Engineer: The target is a bacterial nucleotidyltransferase family protein.

Target sequence: MNLNADLKEFLGLLNSRGVDYVIVGAHCLAFHGRPRYTGDLDILISPTPDNAAKIAKLVVAFGFEEVSEEDFLERDQLIQLGRAPYRIDLLTGLLGVETKEALATKVHATLEDIPVPMLSKRLLIKNKAAVGRPQDLADLETLKDQ

Starting minibinder: QYFEVFIISVKHRSKILEIVDKLLEYLPEENVEAEEFEEELERLLFKLANGKSKRDRERYARKIIRLVRRYLGDNEEAIDYARKKLEELIKEVQ

Co-folded model of the target and the binder:
């Protein structure tokens, strides 16, 4: 089965089901910085009851049956689906960033011709600074040079 | 395995990745096995954090120590670091 096709389908369902989300992580870094493709998909979601219900149904339909709505209502969690190199990371919070602000300041973009909202450059910088691992600080410096 | 789900707080994930980064520092530069070590170490730490009991978490802690010995040998500094951090992590996720 083509894993890239599965990721495209997942994004399509997020959009068609009206999920409130924003792309973060490596794809967001590539969008705001210098393009560097990665297989992982990192998504920040709103931890509201309506959104959690939509996401739980979508994830279960994708074959990840060990999740429930309650898992997506808890703030500041990572729900990791699959394993490297083609993981989907669903987050209900980012270090250094308010989730409501992130979702209110989305930047409209495309990922492989699929319309997706991206985390703003300003908030990506704040997230990288708060995480503070050596690679994050290197990424932060790359973002600032623009 | 490819249908694995891990659920962990962002705070605990950050601590796990810090442990991984530190243990990787004990490997020689340009070690061809560094990617395998990192991936398996991260996976076992996530399993420890998602453990259902103290016994389960201690079982994964022992697996992690064996992994560290496999890649880092008898580097007692690295093993002492790992033991200390695993005890801290187990305490935090209880």
């Amino acid at each position: 089965m083509n894993l890239n096709a599965d990721l495209k389908e997942f994004l399509g369902l997020l959009n068609s089901r009206g999920v409130d989300y924003v792309i973060v992580g490596a794809h967001c870094l590539a969008f705001h910085g210098r393009p560097r493709y990665t297989g992982d998909l990192d998504i920040l979601i709103s931890p509201t009851p309506d959104n959690a219900a939509k996401i739980a149904k979508l994830v279960v339909a994708f074959g990840f049956e060990e999740v429930s709505e309650e898992d997506f209502l808890e703030r500041d969690q990572l729900i990791q689906l699959g394993r490297a190199p083609y993981r989907i990371d669903l987050l209900t919070g980012l270090l250094g960033v308010e989730t409501k602000e992130a979702l209110a300041t989305k930047v409209h973009a495309t990922l492989e011709d699929i319309p997706v909202p991206m985390l703003s450059k300003r908030l990506l910088i704040k997230n990288k600074a708060a995480v503070g691992r050596p690679q994050d600080l290197a990424d932060l410096e790359t973002l600032k040079d623009q | 395995q490819y249908f694995e789900v891990f659920i962990i707080s962002v705070k605990h994930r950050s601590k796990i990745l810090e442990i991984v980064d530190k243990l990787l520092e004990y490997l020689p530069e340009e070690n061809v096995e560094a990617e395998e070590f990192e991936e398996e170490l991260e996976r076992l730490l996530f399993k420890l954090a998602n453990g259902k009991s103290k016994r389960d978490r201690e079982r994964y802690a022992r697996k992690i120590i064996r992994l560290v010995r496999r890649y880092l040998g008898d580097n007692e500094e690295a093993i002492d670091y790992a033991r200390k951090k695993l005890e801290e992590l187990i305490k935090e996720v209880q």

Analyst: All structures and binding outcomes here are predictions from modelled complexes, not measurements.

Engineer: The first mutant has tyrosine in place of the binder's Val10 and lysine in place of Leu17. Val10 touches target Asp76, Gln77 and Leu95; Leu17 touches target Arg133. Tell me if this compromises binding.

Analyst: Yes, predicted binding is severely compromised, and no reliable complex emerges. Tyrosine may be too bulky, or lysine may repel the arginine.

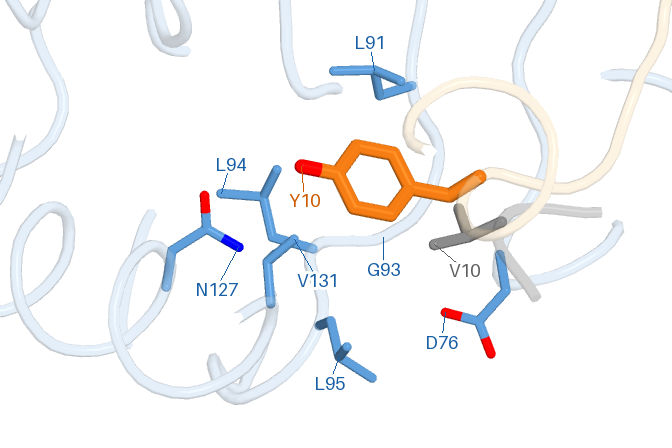
Tyrosine in place of Val10 near target Asp76 and Leu95, with the old side chain gray, the new orange and the target blue. These views use one predicted model apiece and draw its polar contacts as dashes; the text goes by what most predictions agree on, which may be fewer bonds.

Engineer: Do proline in place of Glu4 and asparagine in place of Val10 impair binding? Glu4 makes a backbone hydrogen bond to target Gly82, and Val10 one to Asp76.

Analyst: Yes, greatly, in the prediction, and the pose is uncertain. Proline cannot donate a backbone hydrogen bond, and asparagine sacrifices nonpolar packing; either could be responsible.

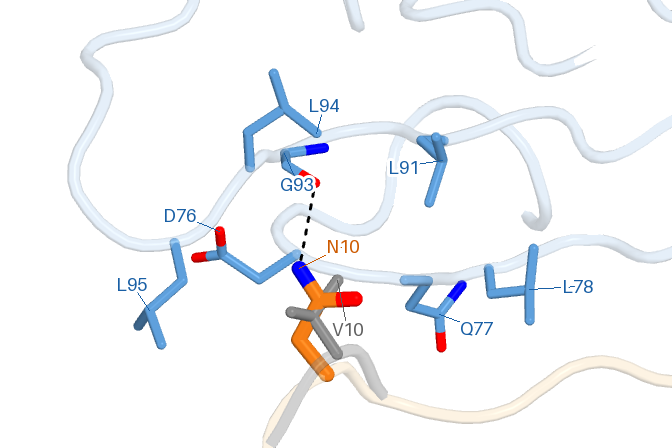
Asparagine in place of Val10 near target Asp76, Gln77 and Leu95.

Engineer: Take tyrosine in place of Leu17, which meets target Arg133, and tryptophan in place of Glu39, which grazes target Ala84. Stronger or weaker?

Analyst: Neither; predicted binding is about equal, so the starting sequence remains the working design. Trp39 lies against target Arg83 through Pro85 and Arg87, and binder Arg13 pairs with target Asp42, but Tyr17 only skims Arg133. Gains and losses may cancel.

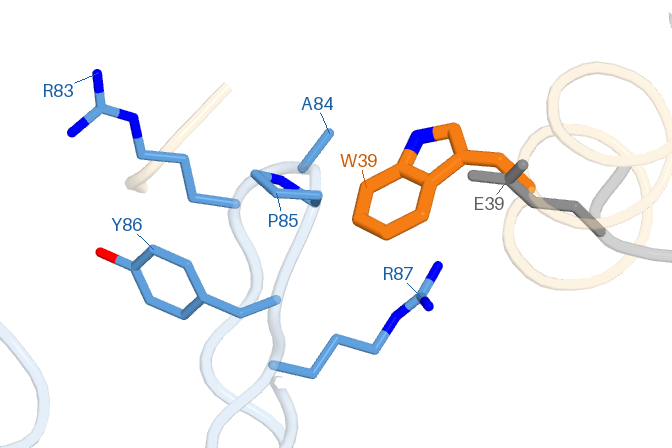
Tryptophan in place of Glu39 beside target Arg83, Ala84 and Arg87.

Engineer: With valine in place of Ile7, which touches target Asp71 and Ile79, and isoleucine in place of Leu17, by target Arg133, how does the binder compare?

Analyst: It is predicted to bind worse. Ile17 still reaches Arg133, but Val7 loses Asp71, suggesting that the shorter side chain underfills its site.

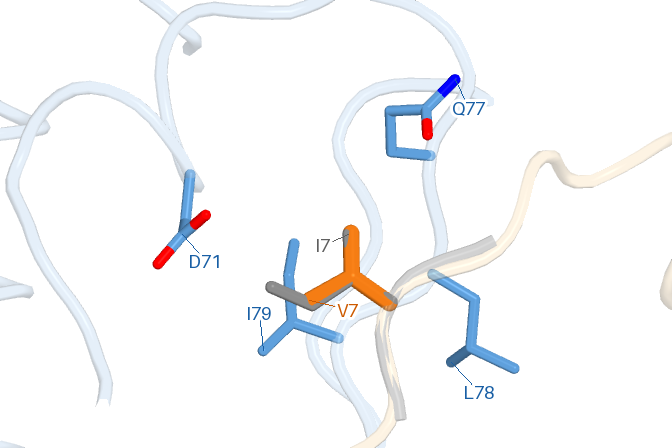
Valine in place of Ile7 near target Asp71 and Ile79.

Engineer: Binder Asp21 forms a salt bridge with target Arg133, and Phe46 rests on target Leu78 and Gln80. How would glutamate in place of Asp21 and serine in place of Phe46 change the interaction?

Analyst: They would be expected to weaken it. Glu21 keeps the charge but loses the bridge, and Ser46 makes no lasting contact. Both losses plausibly matter.

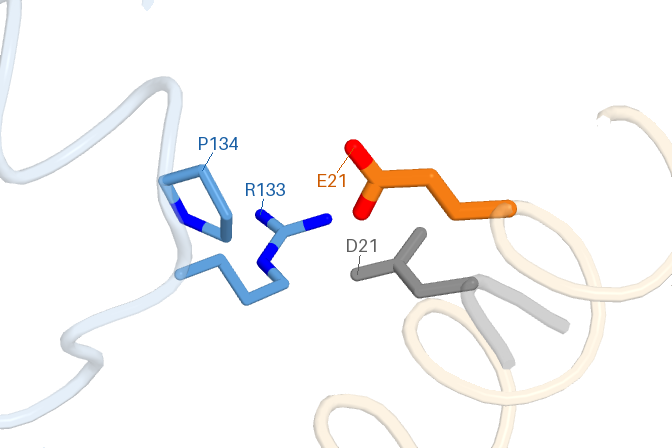
Glutamate in place of Asp21 near target Arg133 and Pro134.

Engineer: Any benefit from leucine in place of both Ile8 and Val10? Ile8 packs against target Leu78, and Val10 against Asp76, Gln77 and Leu95.

Analyst: Yes, a predicted benefit, and this becomes the working design. Both backbone hydrogen bonds persist, to Leu78 and Asp76, while Leu10 trades Leu95 for Gly93. Leucine may suit the helix at position 10 better, though neither replacement is isolated.

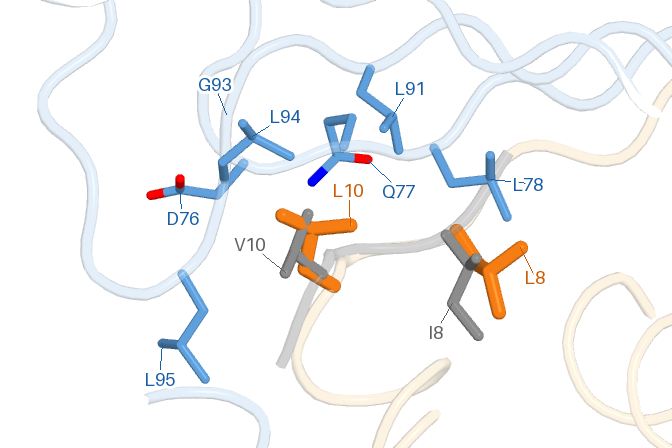
Leucine in place of Ile8 and Val10 beside target Asp76, Leu78 and Gly93.

Engineer: Tell me if tryptophan in place of Glu4 and tyrosine in place of Phe46 compromise binding. Glu4 bonds to target Gly82's backbone; Phe46 covers target Leu78 and Gln80.

Analyst: They don't; they strengthen predicted binding, and both carry forward. Trp4 keeps the backbone bond, lies against Gly82 and hydrogen-bonds to Gln80, which Tyr46 also touches. Binder Arg13 gains a salt bridge to target Asp89. The indole probably helps by offering both a flat face and a donor, but Tyr46 may contribute too.

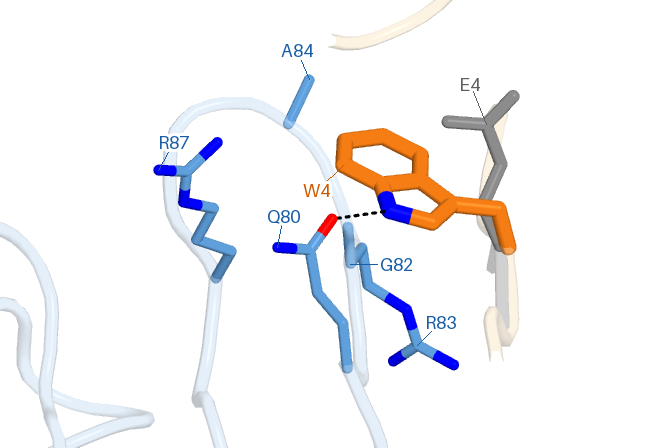
Tryptophan in place of Glu4 beside target Gln80 and Gly82.

Engineer: Do tryptophan in place of Tyr2 and serine in place of Leu8 impair binding? Tyr2 brushes target Gly82 through Ala84; Leu8 bonds to and lies against target Leu78.

Analyst: Yes, heavily, by prediction, with no convincing arrangement of the chains. Serine likely strips nonpolar support from the binder's strand, although tryptophan's bulk could also interfere.

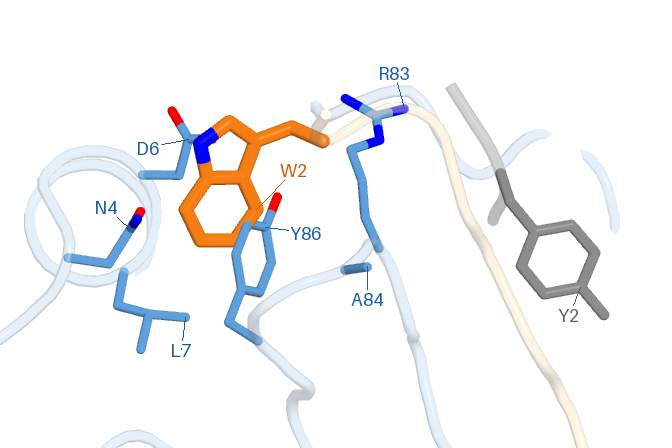
Tryptophan in place of Tyr2, overlaid on the earlier pose, near target Arg83 and Ala84.

Engineer: Now tyrosine in place of Phe3, which touches target Phe64 and Arg83, and glutamine in place of Leu44, which has no stable target contact. Stronger or weaker?

Analyst: Stronger, as modelled, so both join the working design. Tyr3 keeps only Phe64, and Gln44 stays off the target. The contacts don't explain the gain.

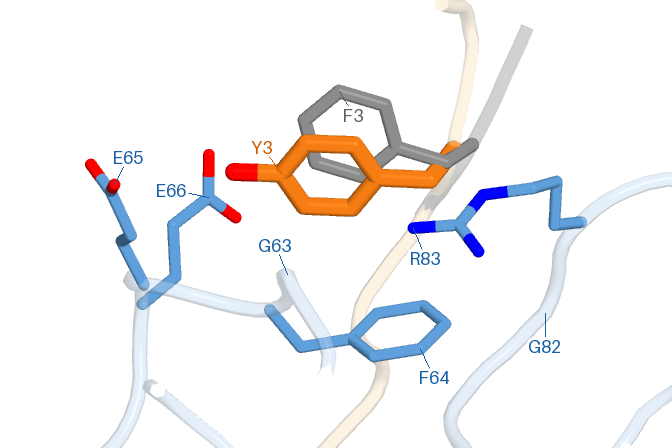
Tyrosine in place of Phe3 near target Phe64 and Arg83.

Engineer: Binder Gln1 hydrogen-bonds to target Arg83, and Trp4 to target Gln80. With serine in place of Gln1 and aspartate in place of Trp4, how does the mutant compare?

Analyst: Its computed binding is worse. Ser1 lets go of Arg83, Asp4 retains just the backbone bond to target Gly82, and binder Phe6 stops packing against Gln80. The shorter side chains apparently leave this patch uncovered.

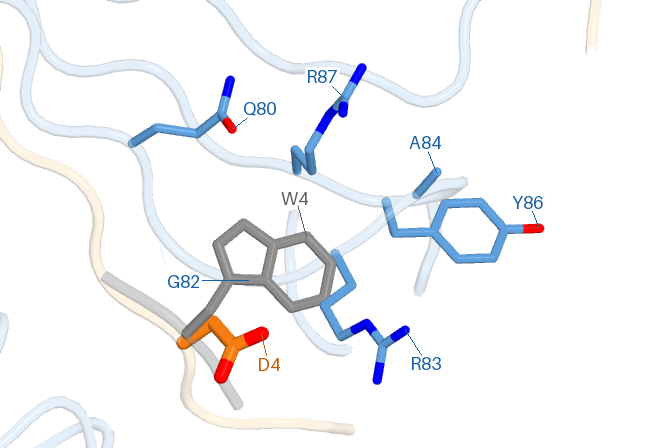
Aspartate in place of Trp4 near target Gln80, Gly82 and Arg83.

Engineer: How would leucine in place of both Tyr3 and Phe6 change the interaction? They sit against target Phe64 and Gln80, respectively.

Analyst: It should weaken sharply, according to the prediction. Both leucines keep those partners, though binder Leu8 loses its packing against target Leu78. Flat rings may fit better, but the contacts hardly account for such a drop.

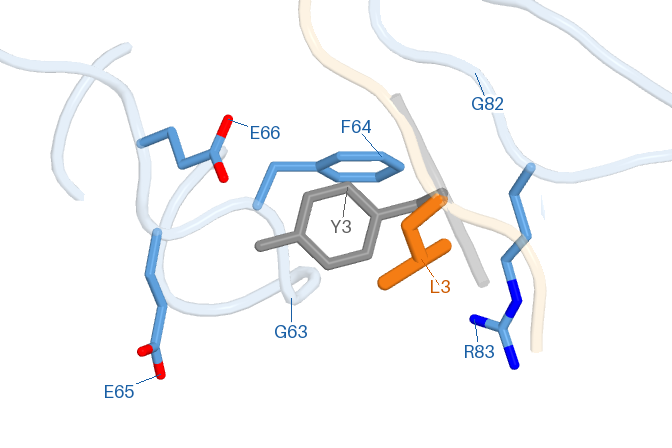
Leucine in place of Tyr3 near target Phe64 and Arg83.

Engineer: Any benefit from aspartate in place of Trp4 with proline in place of Ser9? Trp4 engages target Gln80 and Gly82; Ser9 skims target Asp76 and Gln77.

Analyst: None; the pair is a large predicted liability. Asp4 again holds only the backbone bond. Pro9 makes the same faint contacts as serine, but may strain the end of the strand.

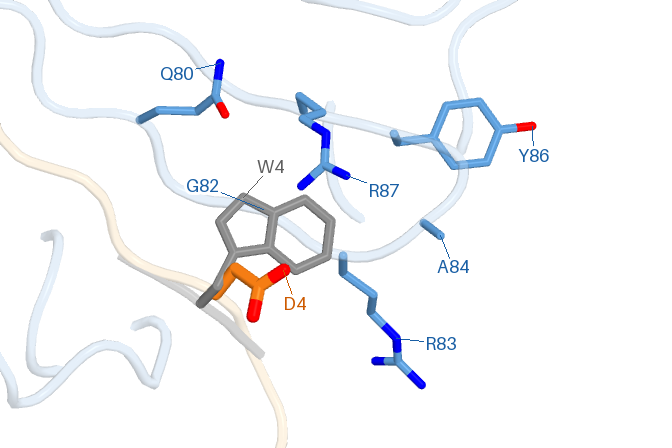
Aspartate in place of Trp4 beside target Gln80 and Gly82.

Engineer: Tell me if glutamate in place of Asp21 and histidine in place of Tyr46 compromise binding. Asp21 pairs with target Arg133; Tyr46 covers target Leu78 and Gln80.

Analyst: Yes, predicted binding falls steeply, and the docking becomes uncertain. Glutamate may again miss the salt bridge, while the smaller, more polar histidine may cover Leu78 poorly.

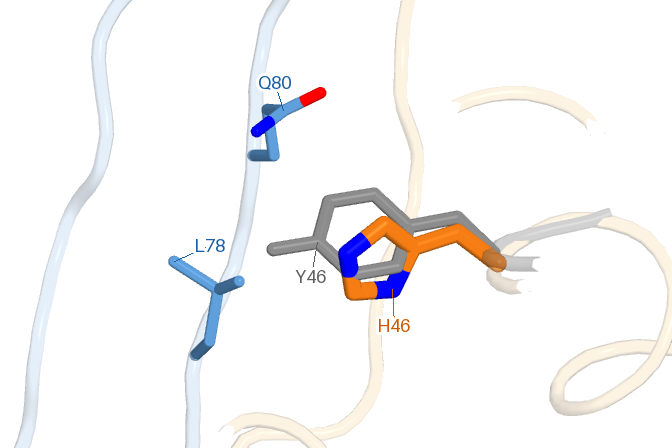
Histidine in place of Tyr46, overlaid on the earlier pose, near target Leu78 and Gln80.

Engineer: Do asparagine in place of Leu10 and alanine in place of Leu17 impair binding? Leu10 touches target Asp76, Gln77 and Gly93; Leu17 touches target Arg133.

Analyst: Yes, the predicted loss is large, with no dependable pose. Both remove nonpolar surface from the first helix, probably loosening its hold.

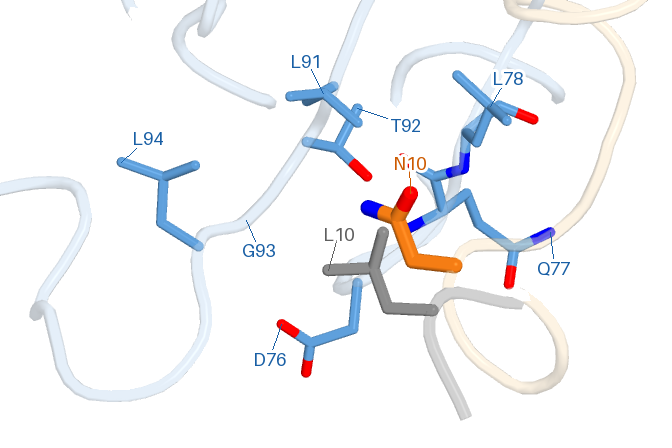
Asparagine in place of Leu10, overlaid on the earlier pose, near target Asp76, Gln77 and Gly93.

Engineer: Consider phenylalanine in place of Tyr3, against target Phe64, and aspartate in place of Trp4, against target Gln80 and Gly82. Stronger or weaker?

Analyst: Much weaker, as computed. Phe3 keeps Phe64, and Asp4 even forms a salt bridge with target Arg83. However, binder Arg43 now sits near that like charge, and both Trp4's hydrogen bond and binder Phe6's packing with Gln80 are gone. The bridge seemingly cannot compensate.

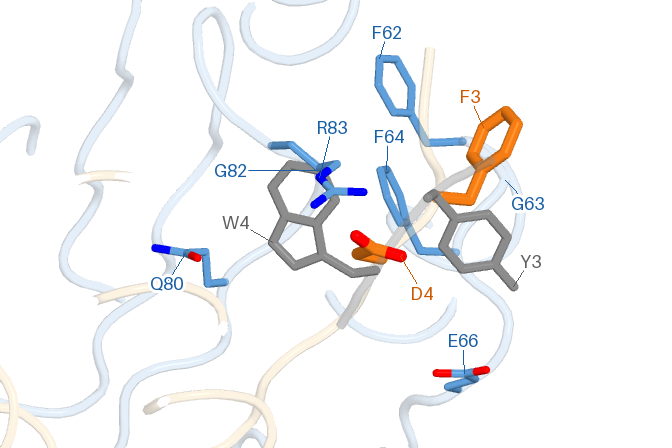
Aspartate in place of Trp4 and phenylalanine in place of Tyr3 near target Phe64, Gln80 and Arg83.

Engineer: With tryptophan in place of Asp21, the partner of target Arg133, and phenylalanine in place of Tyr46, on target Leu78 and Gln80, how does the binder compare?

Analyst: It is predicted to bind far worse. Trp21 lies against target Arg133 and Pro134 without a salt bridge, Phe46 disengages, and binder Phe6, Leu10 and Arg13 each lose packing. Phenylalanine made contact in the starting design, so Trp21 may be shifting the binder.

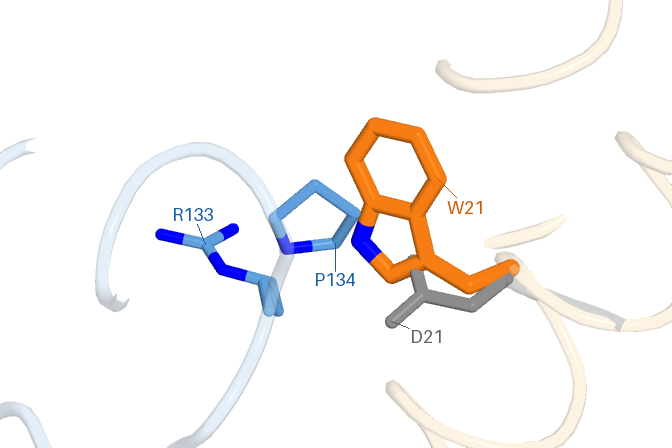
Tryptophan in place of Asp21 near target Arg133 and Pro134, with the old binder overlaid on the new pose.

Engineer: Which design is best overall?

Analyst: The working design, carrying Tyr3, Trp4, Leu8, Leu10, Gln44 and Tyr46. It is predicted to bind far better than the start, with a confidently modelled interface.

Final sequence: QYYWVFILSLKHRSKILEIVDKLLEYLPEENVEAEEFEEELERQLYKLANGKSKRDRERYARKIIRLVRRYLGDNEEAIDYARKKLEELIKEVQ

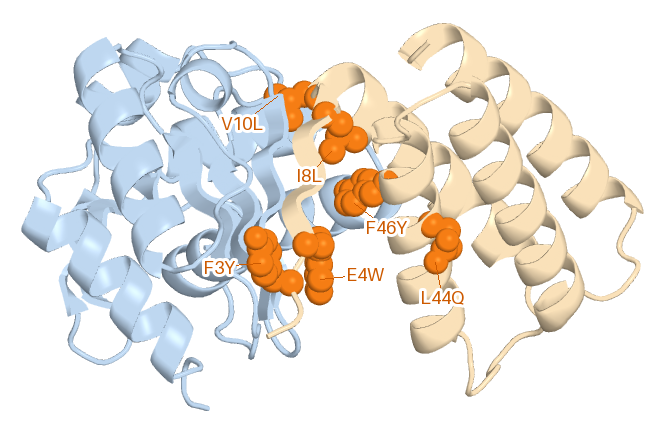
The final complex, with the target pale blue, the binder pale orange and changed side chains as orange spheres.

Engineer: What does this target want from a binder?

Analyst: The predictions favor a strand whose residues 4, 6 and 8 make backbone hydrogen bonds to target Gly82, Gln80 and Leu78. Around it they favor aromatics at binder positions 3, 6 and 46, tryptophan at 4, and aliphatic side chains at 5, 7, 8, 10 and 17. Binder Gln1 holds target Arg83, while Arg13 and Asp21 form salt bridges with target Asp89 and Arg133.

Since the replacements came in pairs, individual credit is uncertain. Still, the predictions argue against proline in the strand, aspartate at 4, small or polar residues at 8, 10 and 17, serine or histidine at 46, and exchanging Asp21 even for glutamate.